Fitting an Antibody to a Strand Surface of Dihydroneopterin Aldolase

A protein surface made of strands and loops poses a mixed chemical problem. Backbone groups need hydrogen-bond partners, nonpolar side chains need cover, and charged ones need water or an opposite charge. Here that surface belonged to dihydroneopterin aldolase from Azospirillaceae, and the binder was an antibody Fv. All structures and binding effects were computed, not measured, and may be mistaken.

Target sequence: MNDQNLRILIKQVAVDLPLGVPPAATPCLFSLTLETDITGPFLGDTDDLHITIDYSRIVRHILQVLPGQGPFADAATVAEAVLVYVTAFDERITGQHLWMQAGHLELERNWRRGT

Starting antibody: VH: QVQLVQSGAEVKKPGSSVKVSCKASGGTSNSRLTSWVRQAPGQGLEWMGWINTVRGYANYAQKFQGRVIITADESSNTAYMELNSLKSEDTAVYYCAKGPGDKDSSGLYDSLPYFDIWGQGTMVTVSS VL: DIVLTQTPLSLPVSLGDQASISCRSSQSLLHSDGNNYLHWYLQKPGQSPKLLIYKASNRASGVPDRFSGSGSGTDFTLKISRVEAEDLGVYFCSQSDDYTSVTFGAGTKLELK

The predicted pose of the binder on its target:
């Protein structure tokens, strides 16, 4: 049971990305699970229920910044770009699971801090 | 070999909706996408969209965006296509279809994008 | 969307003839993996379409070797070396971009003279 550590779920972020050779606007869907070392039950009073990791910035990055980093040669290149960004976003993120769909391709990636 | 079995023919009035089912049975497929394709009488084939039946994510052809809803129930191996605001030009045979699939050791799934398995078709007639 | 133009739309034949059907794409279907994502289907009257050729030149399981596909980029051809009665019906080419959409040609009706 991980009720001591905060887990953040980011689901179904949809964006068209320029993928392939030649590049074509491709519907992509992202879901991320972020493992953190933030202790939810030990934060003190109820005002500490606000999450200090601003994951809305991660969502905005995928929607607004990631398309301009293209064109991307393939789905794996997109996944790597997202993993690199999230890994650097906040030191308190200790792991992530990325799922993405890009057209008919689907992939998952896992990352843990210290690997 | 996977079989796709569709629900029976339907007669509908303009302005109503139809929901066609497509059950996969009789084997396994590494393909996680199910597509819907329609064919008006005497006409060619028209792709409507696909769904990832494991994740519930659907992608639609532009022509049908806003009128079609594709869903899936993984526990029953059934995909559904619902078309709203029916018009007489929606009279067609509606097919579900799947291709073969690959999965590699790195967690990449490729639902290969050609259809070697087709349902028997469901005739939908829209008339007043 | 990628437009597929089939010619001819009707192809009258005698049994035993060689038949040739063309499909032209509005843009290249050759992908970086070296494959052309162009496929051929046959639909007999009252039946669902059946896959004949995938990725331009590969015969699907159970398809006789009198069927062959060729072409690359924008121009593709399906050939039947000797037409048999079971080959009559409507032939569709189809493209499937890895990341965009699926489209079909208008079809070519193979029919007896």

The prefixes H: and L: mark the antibody's heavy and light chains, and residues without a prefix belong to the target. Numbering runs sequentially along each chain. At the outset, CDR-H3 lay along the target from His104 to Arg109, flanked by CDR-H1, CDR-H2 and CDR-L3. Each mutant was built from, and compared with, the best design so far, called the incumbent.

The first mutant combined H:Tyr109 to Arg in CDR-H3 with L:Ser101 to Pro in CDR-L3, and predicted affinity rose greatly. Like the tyrosine, the arginine lay against Glu106 and made a backbone hydrogen bond with it, but it also brought a complementary charge. Neither serine nor proline touched the target steadily, yet new packing appeared between L:Gln27 and Pro22, L:Asp98 and Leu105, and L:Tyr99 and Gly20. The proline may have steadied its loop, although the effects of the two swaps could not be separated. Both were kept.

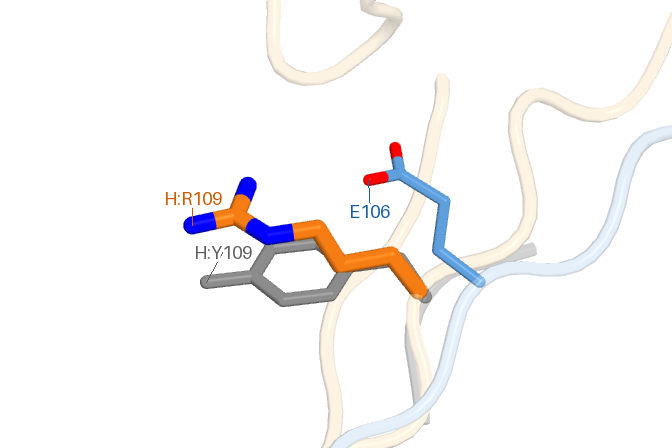
H:Tyr109 to Arg beside Glu106, with the old side chain in gray, the new one in orange and the target in blue. Here and below, any dashes link polar atoms that lie close in one sampled model; the discussion ignores those that don't recur across predictions.

Following H:Tyr57 to Arg, H:Arg109 to Leu and L:Asp98 to Tyr, the antibody was expected to bind far less tightly. It had no reliable modelled position, so new contacts could not be read. The swaps removed a ring from Leu29 and Gln101, took a positive charge away from Glu106 and added bulk beside Leu105. Any of these might have been responsible, and the incumbent stayed.

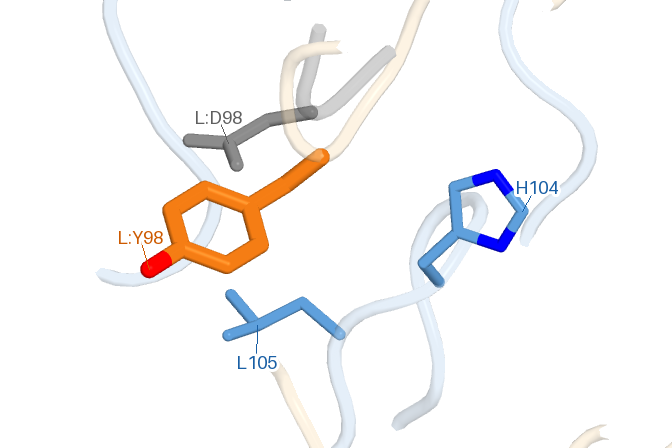
L:Asp98 to Tyr, with His104 and Leu105.

The mutant bearing H:Leu112 to Ile in CDR-H3 was predicted to stick far worse than the incumbent. Both isomers only grazed His104, so direct contact explained little, though L:Gln27 lost its packing against Pro22. Isoleucine branches closer to the backbone and may have disturbed the loop's shape. Leucine was retained.

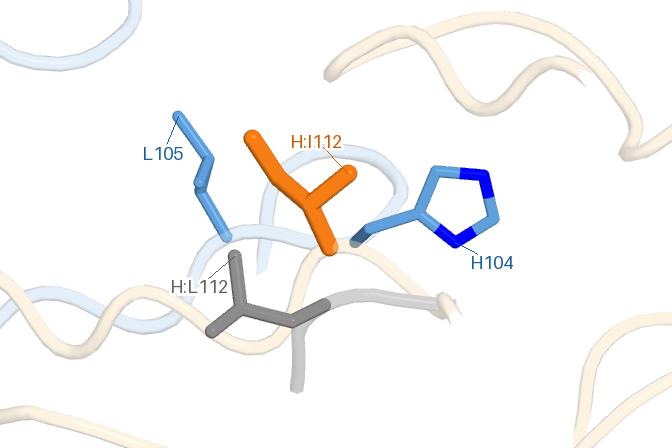
H:Leu112 to Ile, with His104 and Leu105.

With H:Thr28 to Ser in CDR-H1, computed affinity increased. Neither residue made steady contact with the target, and the contacts did not explain the benefit of losing a methyl group. This mutant became the incumbent.

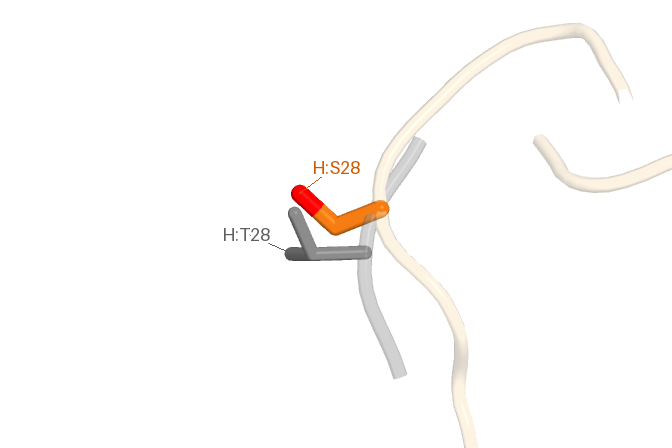
H:Thr28 to Ser, with no target residue close enough to be drawn.

After H:Gly107 to Asp and H:Arg109 to Lys, both in CDR-H3, the antibody was expected to bind less tightly. The aspartate gained a salt bridge and a hydrogen bond with the target's Arg109, but the glycine's backbone bond with Glu108 disappeared. The lysine kept the backbone bond with Glu106 and formed a salt bridge with Glu108, replacing the arginine's bridge to Glu106 in the incumbent. Hydrogen bonds from H:Ser106 to Arg109 and from L:Tyr99 to Thr26 were also lost. The new charge pairs apparently did not repay these losses, and neither swap was kept.

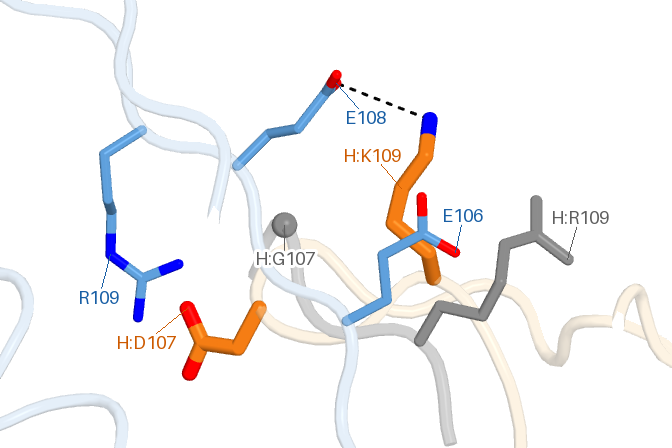
H:Gly107 to Asp and H:Arg109 to Lys, with the target's Glu106, Glu108 and Arg109.

The mutant carrying H:Ser111 to Thr in CDR-H3 stuck far worse in the prediction and was discarded. The serine's backbone had been hydrogen-bonded to that of His104, whereas threonine hardly reached this residue, and H:Leu108 lost contact with Leu105. Both amino acids offer the same backbone groups, so the extra methyl probably kept the loop from lying close.

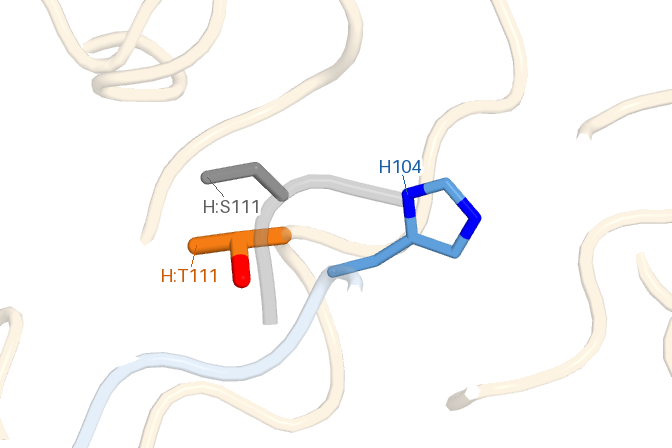
H:Ser111 to Thr beside His104.

With H:Asn52 to Lys in CDR-H2, predicted affinity fell sharply. Asparagine had hydrogen-bonded to Gln101 and Glu106. Lysine still bonded to Gln101 and made a salt bridge with Glu106, but CDR-H3 lost the bonds from H:Ser106 to Arg109 and H:Gly107 to Glu108, along with the packing of H:Leu108 on Leu105. The longer side chain seemed to win its charge pair at the neighboring loop's expense, and asparagine stayed.

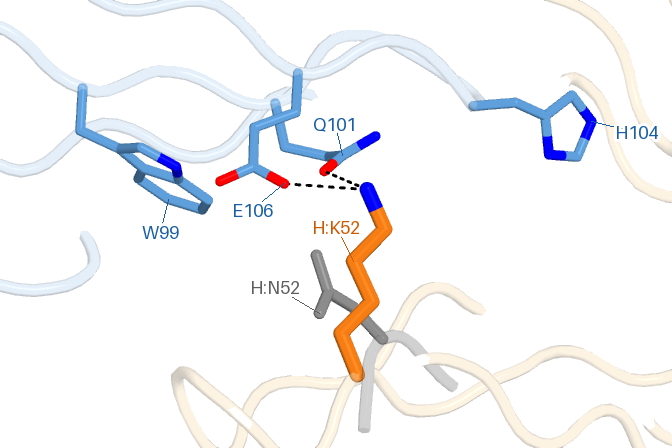
H:Asn52 to Lys, with Trp99, Gln101, His104 and Glu106.

Following H:Asp110 to Glu, H:Leu112 to Phe and L:Ser96 to Pro, the modelled antibody bound less tightly. Glutamate still rested on Leu105 but lacked the aspartate's hydrogen bond to His104. Phenylalanine gave up the leucine's faint contact with His104, and proline lost the hydrogen bond that serine had made there. H:Trp50 also left His104, while light-chain links to Pro22 and Thr26 lapsed. The shared retreat from the histidine was a plausible cause, though no single swap could be blamed. None was kept.

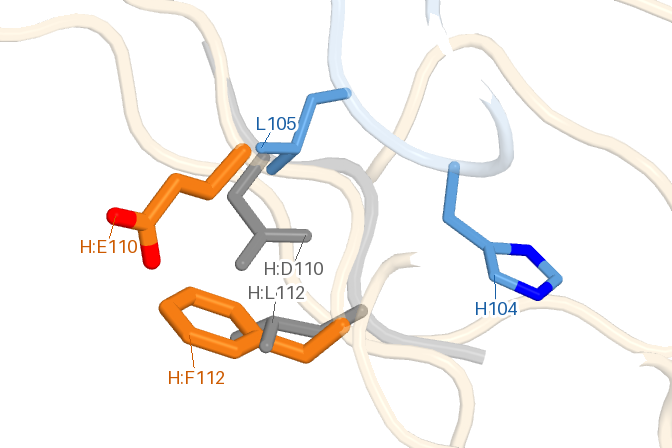
H:Asp110 to Glu and H:Leu112 to Phe, with His104 and Leu105.

The antibody bearing H:Arg55 to Tyr in CDR-H2 was predicted to stick far worse, and was set aside. Arginine had lain against Trp99 while forming a salt bridge with Glu108. Tyrosine could in principle pack on a tryptophan but could not supply the charge. That explanation remained tentative because the mutant could not be placed reliably on the target.

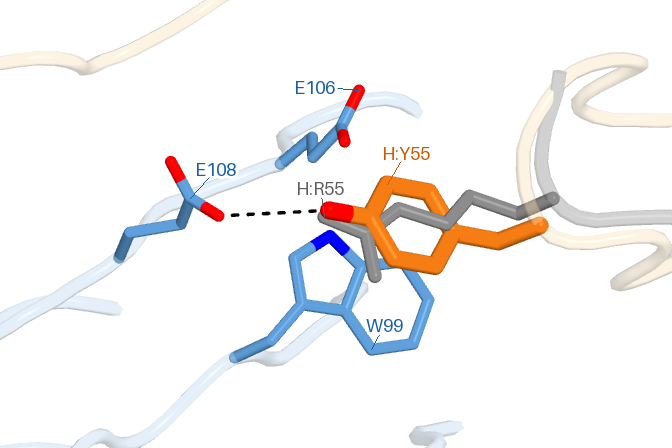
H:Arg55 to Tyr, with Trp99, Glu106 and Glu108.

With H:Arg32 to Tyr, H:Leu112 to His and L:Tyr99 to Thr together, computed affinity dropped steeply, and again no dependable arrangement emerged. The CDR-H1 arginine had formed a salt bridge with Glu106, and the leucine had brushed His104. The CDR-L3 tyrosine had packed against Leu19, Gly20, Thr26, Asp74 and Leu105, with hydrogen bonds to Thr26 and Ala75. Threonine was probably too short to span that patch, but the lost charge or the new histidine could also have mattered. The incumbent stood.

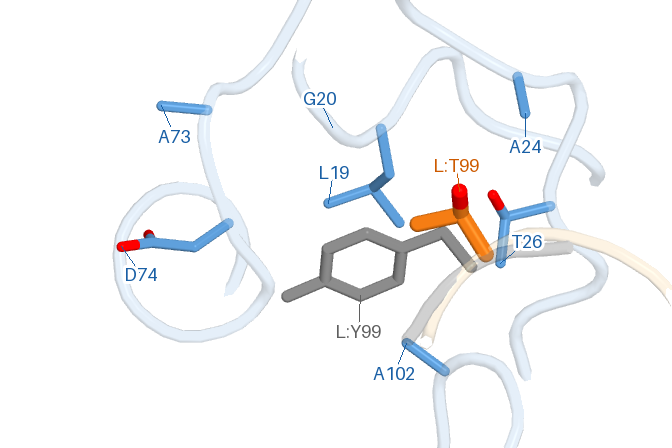
L:Tyr99 to Thr, with the mutant laid onto the earlier design's pose amid Leu19, Gly20, Thr26 and Asp74.

After H:Trp50 to Leu in CDR-H2, the antibody was expected to bind far less tightly. The broad indole ring had covered Gly103 and His104, while leucine reached only the histidine. A new hydrogen bond from H:Asn59 to the Gly103 backbone apparently did not compensate. Glycine has no side chain and may be best covered by a flat ring. Tryptophan was retained.

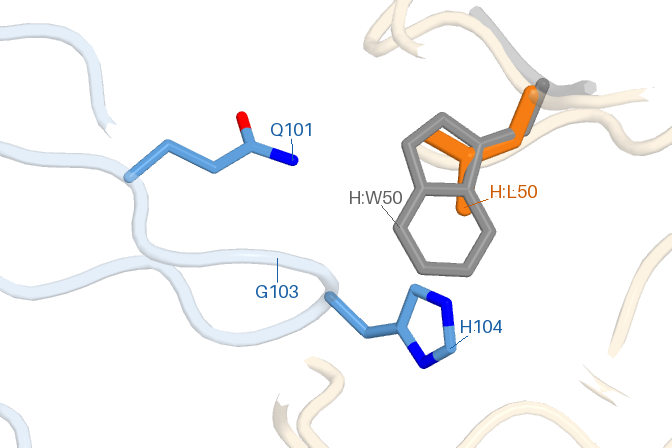
H:Trp50 to Leu, with Gln101, Gly103 and His104.

The mutant bearing H:Asp102 to Tyr, L:Asp97 to Gln and L:Val102 to Pro was predicted to stick better than the incumbent. In CDR-L3, glutamine preserved the aspartate's backbone hydrogen bond to His104. The other two positions had no steady target contact before or after, so the contacts left the gain unexplained. Shedding negative charge near an acidic target or stiffening a loop might have helped. All three swaps were carried forward.

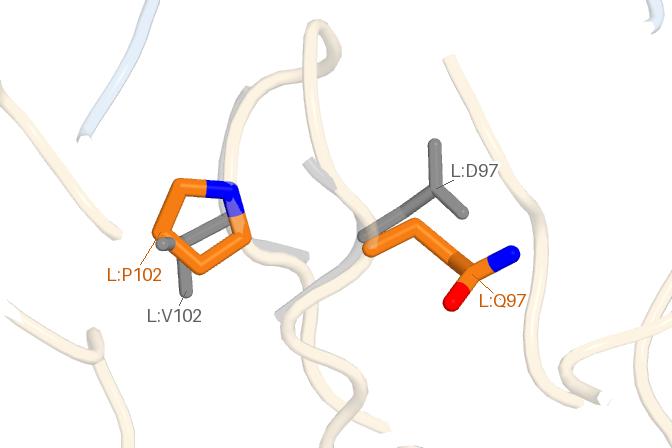
L:Asp97 to Gln and L:Val102 to Pro, with no target residue close enough to be drawn.

With H:Tyr57 to Lys in CDR-H2, predicted affinity decreased greatly. The ring had packed against Leu29 and Gln101, whereas lysine merely skimmed these and Gln12. This uncharged patch seemed to suit a broad ring better than a flexible cation, consistent with the earlier mutant that had arginine here. Tyrosine stayed.

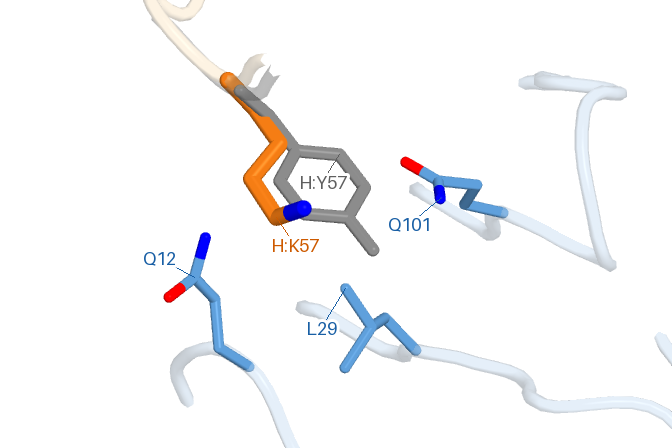
H:Tyr57 to Lys, with the old binder laid onto the new pose beside Gln12, Leu29 and Gln101.

Following H:Leu108 to Lys in CDR-H3, the antibody was expected to bind far less tightly. Leucine had nestled against Leu105 and Leu107, but lysine lay against the target's Arg109, bringing like charges together. H:Arg109 replaced H:Arg55 as the salt-bridge partner of Glu108, and H:Trp50 gained contact with Gln101, while the bonds from H:Ser111 to His104 and L:Tyr99 to Thr26 vanished. Lost nonpolar packing and repulsion probably both contributed. The swap was dropped.

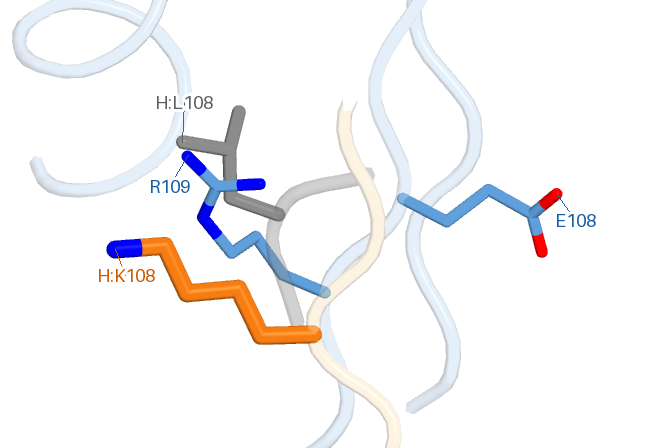
H:Leu108 to Lys, with the old binder laid onto the new pose beside the target's Glu108 and Arg109.

The best design therefore carried H:Thr28 to Ser, H:Asp102 to Tyr, H:Tyr109 to Arg, L:Asp97 to Gln, L:Ser101 to Pro and L:Val102 to Pro. It was predicted to bind far better than the starting antibody, with a confidently modelled interface.

Final antibody: VH: QVQLVQSGAEVKKPGSSVKVSCKASGGSSNSRLTSWVRQAPGQGLEWMGWINTVRGYANYAQKFQGRVIITADESSNTAYMELNSLKSEDTAVYYCAKGPGYKDSSGLRDSLPYFDIWGQGTMVTVSS VL: DIVLTQTPLSLPVSLGDQASISCRSSQSLLHSDGNNYLHWYLQKPGQSPKLLIYKASNRASGVPDRFSGSGSGTDFTLKISRVEAEDLGVYFCSQSQDYTPPTFGAGTKLELK

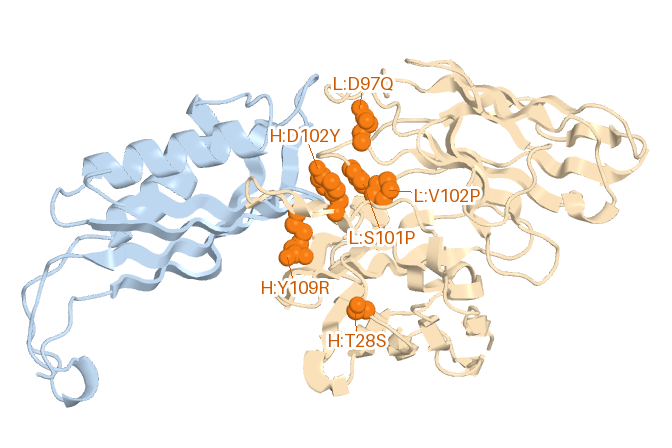
The final complex, with the target in pale blue, the antibody in pale orange and side chains that differ from the start as orange spheres.

The predictions favored a binder whose CDR-H3 followed the target closely, pairing backbone with backbone at His104, Glu106 and Glu108. That fit went with glycine at H:107, serine at H:111 and leucine at H:112, together with a leucine at H:108 covering Leu105 and Leu107. Around it, the favored designs had arginines at H:32, H:55 and H:109 facing the glutamates, a compact asparagine at H:52, and an aspartate at H:110 bonding to His104. Aromatic rings at H:50, H:57 and L:99 covered Gly103, Leu29 and the patch around Thr26, respectively. Support was firmest at positions changed singly, and the retained swaps lay mostly outside direct contact. The predictions argued against shrinking the rings, adding branching near the CDR-H3 backbone, placing positive charge on the leucine patches, or gaining a salt bridge at the cost of backbone hydrogen bonds.